Reading a nanobody interface on a Pvc16 domain, edit by edit

One arginine gives this site much of its character. It sits on a helix of the target with its positive charge exposed, and the binder meets it with an acid from one loop and an amide from another. Around it lie a second arginine, an oily patch of leucines, and a glutamate and a glutamine that offer polar handholds. The target is a Pvc16 N-terminal domain-containing protein from Pseudomonadota, and the binder is a nanobody. Every structure here is a model, and whether an edit helps, hurts or leaves binding unchanged is likewise a computed judgement, not a laboratory measurement.

Target sequence: MAGLAAIHQAGESVVQLLRARRDLMAEQDVLGPVPAGLDISQVGTARLTSAQPPNAGLTICCYSVTRSEQPVARLPAREKADRVSIAVELGYLVVPWASSAAEEHGVLAWAMLELSRYSLLDRSLLAGDAWERDETLQIVPESLATDDLFRIWSALQLRYRLSATFRARVIRLSYGRPETGPPVVATRFGFADADPLTEGTP
Starting nanobody: DVQLQASGGGSVQAGGSLRLSCVASQNISIFNIVGWYRQVPGSQRERVALIYDDDPKYAGSVEGRFTISRDNAKNSIYLQMNNLKPEDSAVYYCRAAALGSYWGQGTQVTVSS

A model of the two together, with the target as the first chain:
């Protein structure tokens, strides 16, 4: 079961994947039209166009979180009665930014090919500490009708830009029973000091 | 964790040929960049050849003489080195990369004049 940060960390996992691939392909001089310094980041819907990269860039934006009806492939270990859990799927926009059409098209094509190559992210590829050891994230190409893509941009009150979409499946979110205030000792002991999983987090 | 084992090095006279092999402990089809590098003592490791997906690329000093290939069914990467020159003498390392990189331990190639 993934922790509360997992929705954000799913997008960060995709960003880290693309950054690692950009850096390796630049080192090997095989990026073609994609700039070696491509700025890759995740942004929220409120910042999609106002956080435009100053140079060539690619932004990933989670535009939907929906309850999943996907059956659990296996039952988790007996879930404690006091845990709250839900399963969700995430929808993402992928937006290229460049000064020329050739770069814009190349950046988007590169991103879509890389996401197709890496359709399953296991724990070694998942960013952050919200994940259980055996959790995976499936990256699925999404074929939206053109009108649905335009409706996403219209709902954001933004002018349409060239973009693609993908889905991330399935995140089972859970957390323990709420407490009447954080235990001071537990908050100091339970976090990043003992777990350096955040190396490479943007 | 992936282990790469390089072999096929040895001593040859100038103009001779060698074929290097690199065997991976896991399926290498997941690596879309594979290559060979070489290093002489006191220098940095330099790229000799690579395959990006199906597209081979070569350093200028070896183009036309060396051929890189891969055989995914055998989990292997090869470097055919023809018309060897004394300046090709080095330790040759194979590499397989996708997100991280894995390196072989190296195999010595010595070309005498």

Residues are counted straight along each chain, not by an antibody numbering scheme. The arginine is the target's R117. In the starting model, the binder's D53 (CDR2) forms a salt bridge with it, and N32 (CDR1) packs on it while hydrogen-bonding to the target's R21. The binder's L99 (CDR3) packs among the target's L17, R21, Y118 and L125. R95 (CDR3) pairs with the target's E27, and R47 (framework) hydrogen-bonds to the backbone of Q28. Each mutant below is compared with the best design so far, which at first is this starting nanobody.

What happens when the binder takes I33F in CDR1 and Y52F in CDR2 together? The mutant ranks lower. I33 had packed on the target's L24 and Q28, and Y52 on M25 and V30, but the model no longer places either new side chain reliably. The larger ring at 33 may fit less well, though the pair can't be separated.

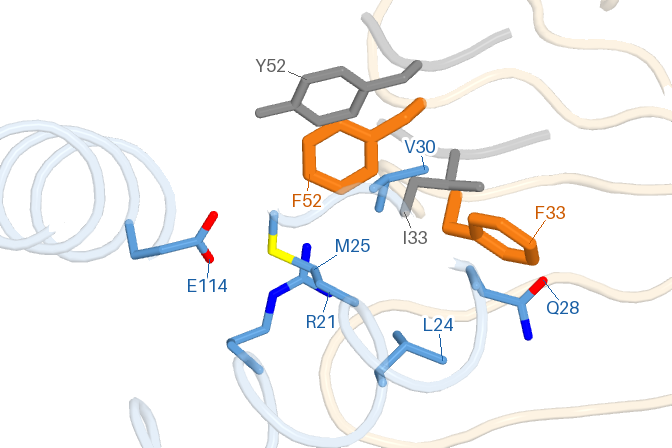
Close-up of I33F and Y52F, with the old side chains gray, the new ones orange and the target's residues blue, among them L24, M25, Q28 and V30. Throughout, dashed lines are the polar contacts of just the one model drawn; the description keeps to bonds found in a majority of the models.

Can I33L be combined with D53L in CDR2? This mutant ranks far lower. D53 had held the target's R117 through a salt bridge, and leucine has no charge to offer in return. That loss probably matters, although I33L came along with it and the new pose is uncertain.

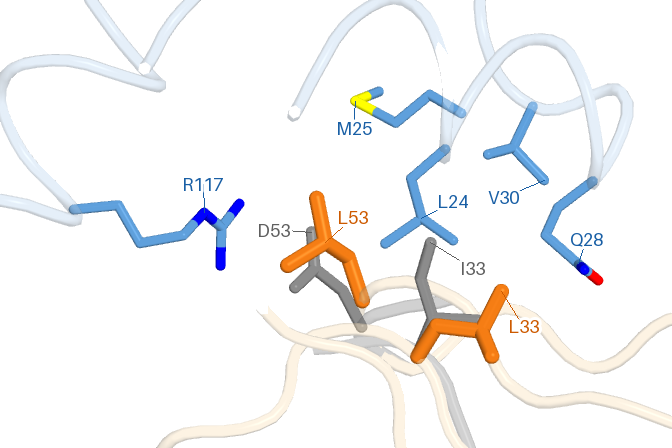
Close-up of I33L and D53L, laid onto the earlier design's pose, with the target's L24, Q28 and R117.

How does the design respond to N32V in CDR1 plus A98T in CDR3? It is predicted to bind worse. N32 had hydrogen-bonded to the target's R21 and packed on R117, while the backbone of A98 also hydrogen-bonded to R21. Valine can't replace the amide's polar contact, which is a likely part of the cost; the share due to A98T is unknown.

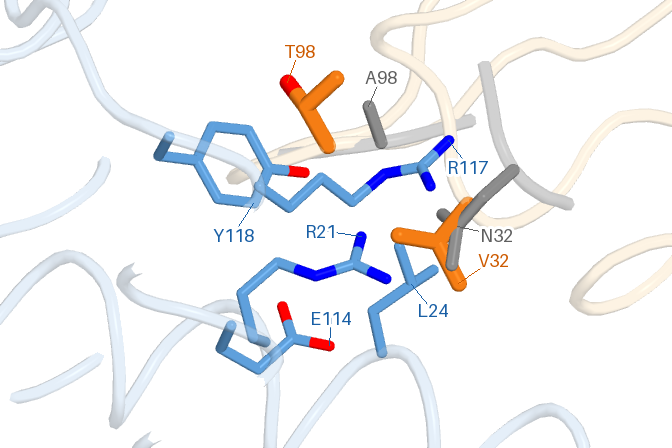
Close-up of N32V and A98T, with the target's R21, R117 and Y118.

What do Y52D and L99M do as a pair? The mutant ranks lower. Y52 had laid an aromatic ring against the target's M25 and V30, and L99 had filled the space beside L17, R21, Y118 and L125. Aspartate is a small, charged substitute for a ring next to nonpolar side chains, so it may be the poorer exchange, but no dependable new contacts exist to check this.

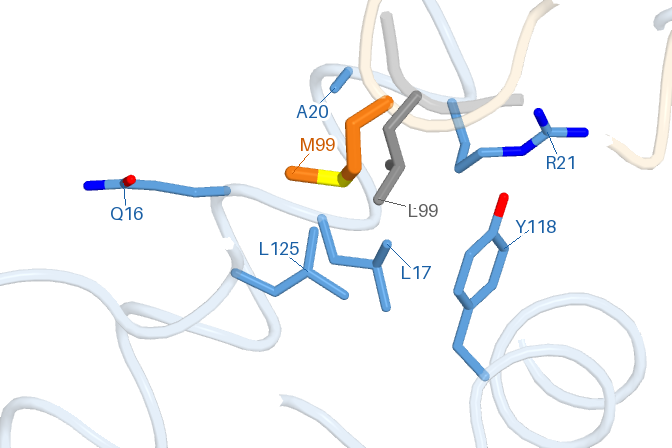
Close-up of L99M, with the target's L17, R21, Y118 and L125.

Does A97D in CDR3 sit well beside I33L? The pair ranks lower. Both original residues had packed on the target's L24, and I33 reached Q28 as well. A charge at 97 next to a leucine is a plausible problem, yet the modelled interface is too unsure to show where the new side chains go.

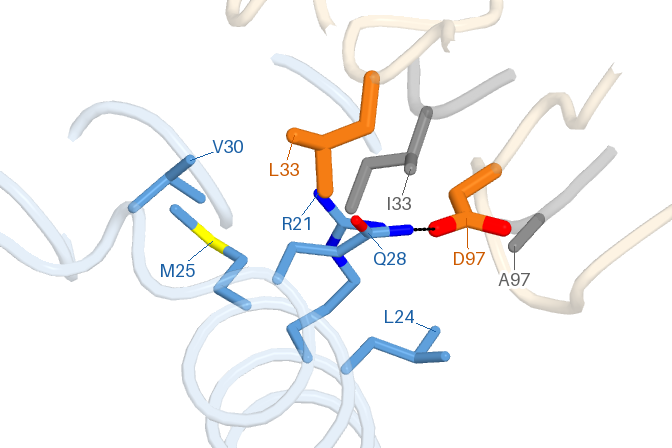
Close-up of I33L and A97D, with the target's L24, Q28 and R21.

What if two side chains are cut back, with Y52G and L99A? The mutant ranks far lower. The original tyrosine covered the target's M25 and V30, and the leucine covered L17, R21, Y118 and L125. Glycine and alanine are both much smaller, so the likely reason is lost packing, shared between the two sites in unknown proportion.

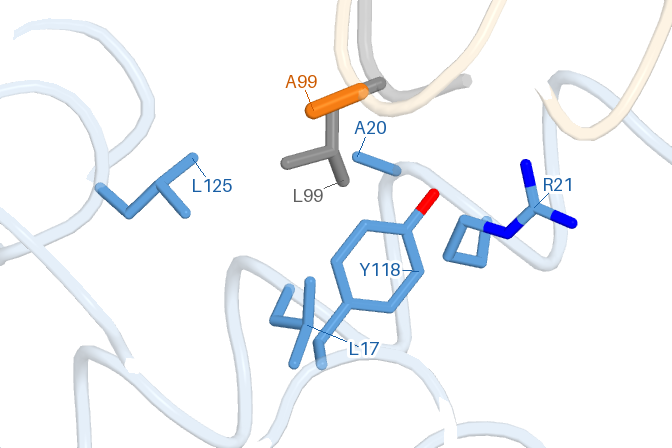
Close-up of L99A, laid onto the earlier design's pose, with the target's L17, R21, Y118 and L125.

How does I33L fare alongside L50F in CDR2? It comes out level with the best design so far, which therefore stays in place. L33 keeps the packing on the target's L24 and Q28. F50 gives up Q28 and packs on V30 instead, while N32 now hydrogen-bonds to Y118 and Y52 to R21. One nonpolar side chain replacing another at each position may explain why so little changes overall.

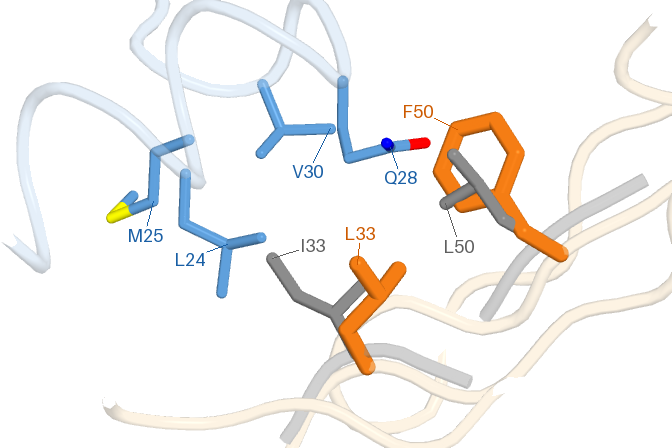
Close-up of I33L and L50F, with the target's L24, M25, Q28 and V30.

Can N32F and L99P share the interface? This mutant is predicted to bind far worse. It gives up N32's hydrogen bond to the target's R21 and L99's packing against L17, R21, Y118 and L125, with no trustworthy pose in exchange. Phenylalanine, like valine earlier, lacks the polar group that suits this arginine-rich corner, but proline at 99 may be just as costly.

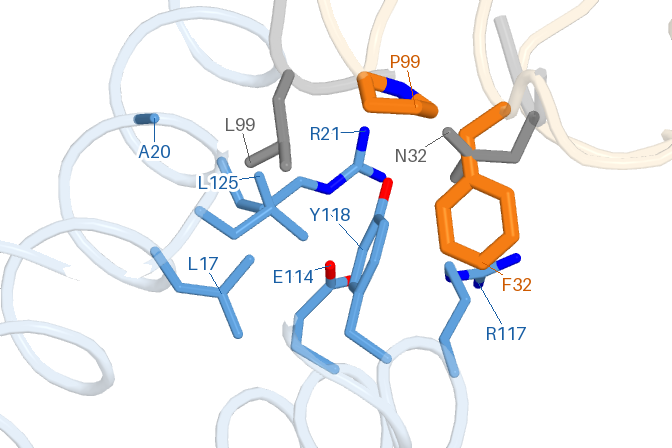
Close-up of N32F and L99P, laid onto the earlier design's pose, with the target's L17, R21, R117 and L125.

What follows from I33G together with L99F? The mutant ranks far lower. Glycine has no side chain to pack on the target's L24 and Q28 as I33 did, and phenylalanine is bulkier than the leucine that had settled by L17 and L125. Both changes of size could hurt, and the model doesn't say which hurts more.

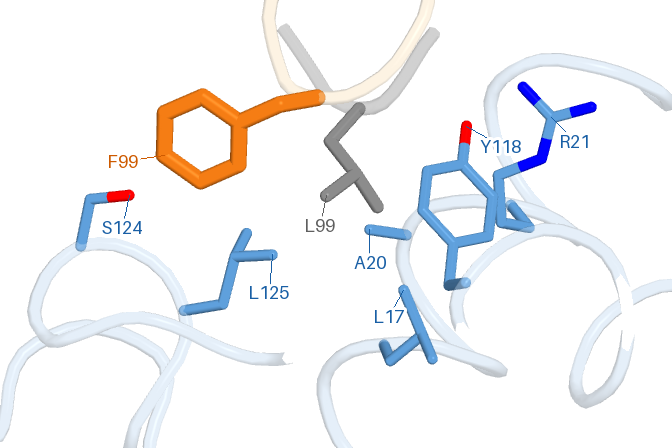
Close-up of L99F, laid onto the earlier design's pose, with the target's L17, R21, Y118 and L125.

Do larger nonpolar residues work in CDR3, as A97V and A98L? Here the design ranks lower. A97 had packed on the target's L24, and A98's backbone had hydrogen-bonded to R21. The added bulk may disturb a close fit, though no settled pose confirms it.

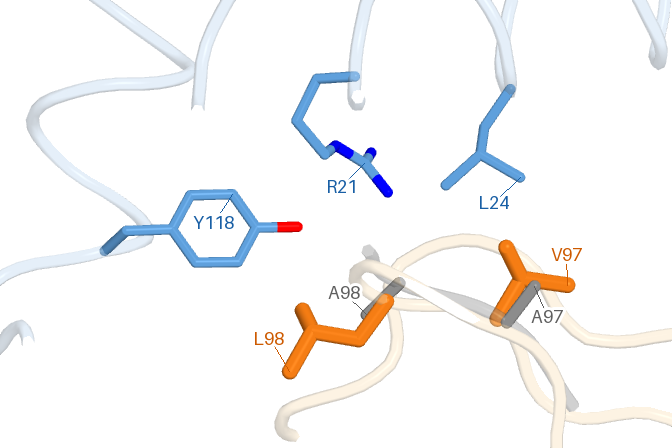
Close-up of A97V and A98L, with the target's R21, L24 and Y118.

Can R95K in CDR3 stand in for arginine while I33L is also present? The mutant ranks lower. R95 had formed a salt bridge with the target's E27. Lysine keeps the positive charge, so charge alone doesn't explain the drop, and the contacts offer no clear answer.

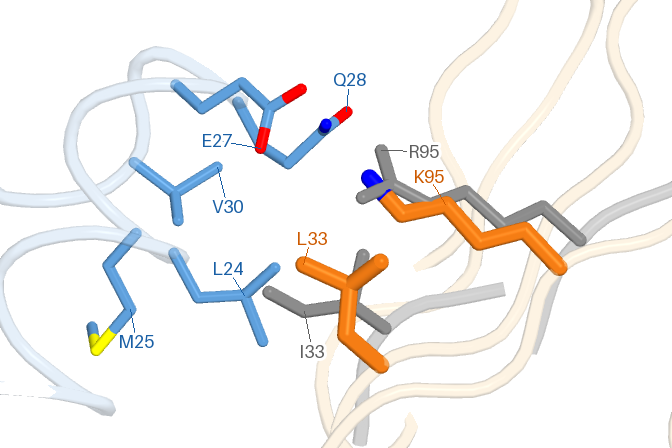
Close-up of I33L and R95K, with the target's L24, E27 and Q28.

What does the design make of R95F and S101R, both in CDR3? It ranks far higher and becomes the best design so far. F95 gives up the salt bridge with the target's E27 and packs on Q28; R101, where serine had no steady contact, takes over the pairing with E27 and also packs on L24. The binder's R47 now hydrogen-bonds to the backbone of E27 rather than Q28. A likely reading is that the charge pair is kept while an aromatic contact is added, but the two edits are never tested apart. F95 and R101 are carried forward.

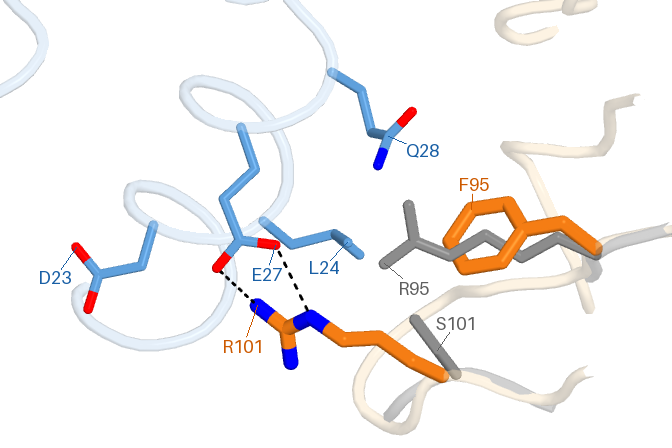
Close-up of R95F and S101R, with the old binder laid onto the new pose and the target's L24, E27 and Q28.

Starting from that design, what do I33L and Y102R in CDR3 do? The mutant ranks far lower. I33 had packed on the target's L24 and Q28, whereas Y102 had no steady contact at all. Since I33L was tolerated beside L50F, Y102R is the more suspect edit, but the contacts don't show how it would do harm.

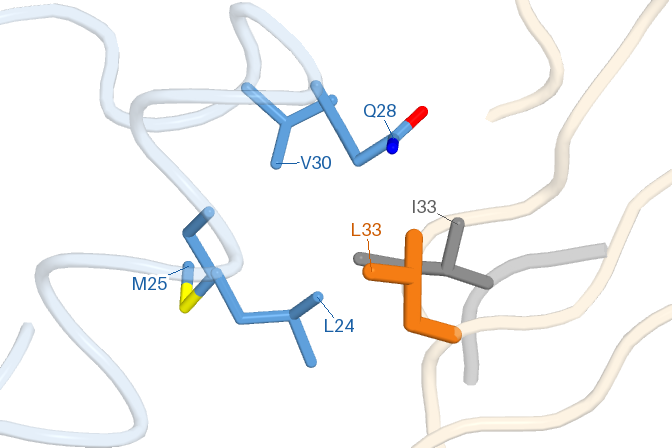
Close-up of I33L, with the target's L24, M25, Q28 and V30.

How do Q26R in CDR1 and K57N in CDR2 behave together? They rank far lower. Position 26 touches nothing steadily before or after. K57 had packed on the target's V30, and N57 makes no steady contact, perhaps because asparagine is shorter. That is a modest loss for so large a drop, so much of it remains unexplained.

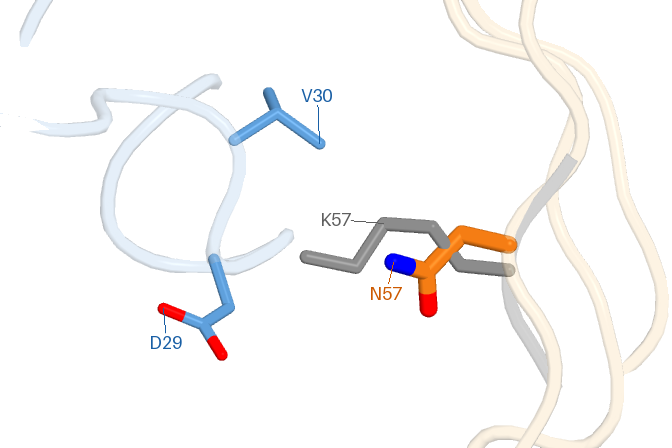
Close-up of K57N, with the target's D29 and V30.

What happens with N32D in CDR1 and F95N in CDR3? The mutant ranks far lower, and its pose shifts. D32 gains salt bridges with the target's R21 and R117, though it also lies near the like-charged E114. N95 swaps the ring's packing on Q28 for a hydrogen bond. Losing the aromatic surface may outweigh the new charge pairs, but this mutant can't prove it.

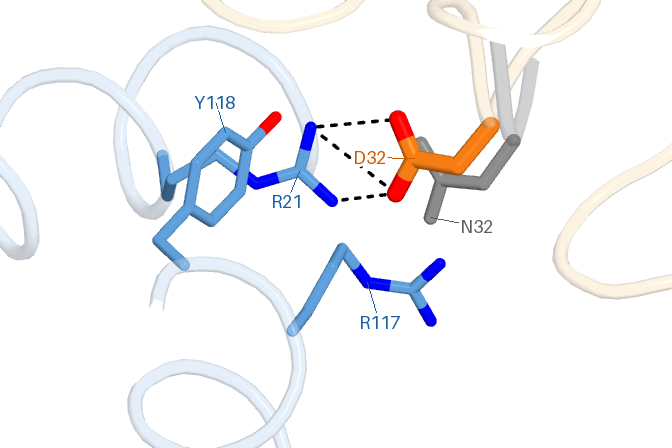
Close-up of N32D, with the target's R21, R117 and Y118.

And N32D with L50I in CDR2? This one ranks higher and becomes the best design so far. D32 again pairs with the target's R21 and R117 and still packs on R117. I50, like L50 before it, makes only slight contact with Q28 and V30. K57 gains a salt bridge with D29, and R47 returns to the backbone of Q28. An acid facing two arginines is the likeliest source of the gain, though L50I isn't ruled out. Both edits are kept.

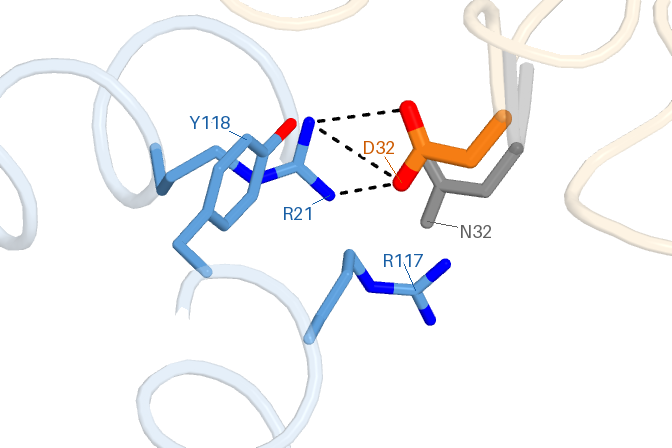
Close-up of N32D, with the target's R21, R117 and Y118.

Finally, what do Y52F in CDR2 and G100K in CDR3 bring? The mutant ranks higher and takes over as the best design so far. F52 keeps the packing on the target's M25 and V30 but gives up the tyrosine's hydrogen bond to R117, and K100 has no steady contact. The listed contacts therefore don't explain the improvement; they suggest only that the ring matters more at 52 than its hydroxyl.

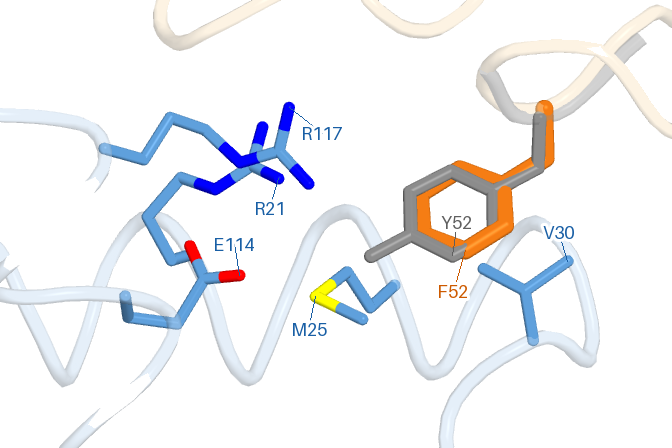
Close-up of Y52F, with the target's M25, V30 and R117.

That last mutant is the overall best, predicted to bind far better than the starting nanobody. It carries N32D, L50I, Y52F, R95F, G100K and S101R.

Final nanobody: DVQLQASGGGSVQAGGSLRLSCVASQNISIFDIVGWYRQVPGSQRERVAIIFDDDPKYAGSVEGRFTISRDNAKNSIYLQMNNLKPEDSAVYYCFAAALKRYWGQGTQVTVSS

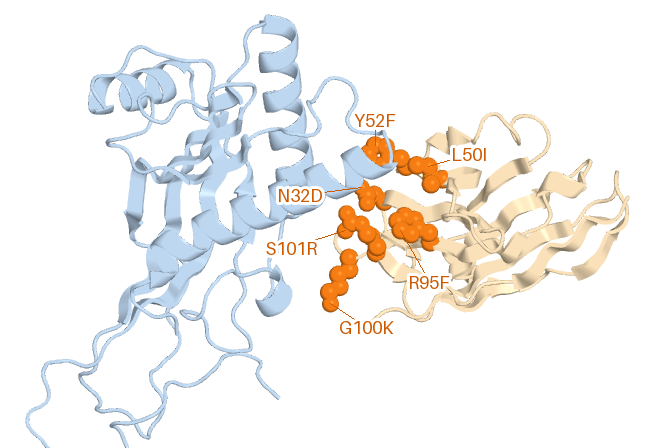
The whole final complex, with the target pale blue, the binder pale orange and the side chains that differ from the start shown as orange spheres.

What does this target want from a binder? The predictions favor acids facing its two arginines: D53 against R117, and D32 against both R21 and R117. Nonpolar valine and phenylalanine at 32 both appear in lower-ranked mutants. For the target's E27 they favor a positive charge, supplied in the final design by R101, with aromatic F95 beside it on Q28.

The nonpolar positions call for fit as well as oiliness. Leucine at 99 is the safest choice, since methionine, alanine, proline and phenylalanine all appear in mutants that rank lower, always with a partner edit. Position 52 favors an aromatic ring over aspartate or glycine, though phenylalanine there fared poorly beside I33F and well beside G100K. Position 33 favors isoleucine, with leucine tolerated in one pairing. Small alanines remain the best-supported choice at 97 and 98, and a long, positive K57 can reach V30 or D29.

The things to avoid are removing the charge at 53, trimming or swapping L99, and placing an acid against the target's L24. Most of these edits were tried in pairs, so each lesson is a sound first guess to be tested singly, not a settled rule.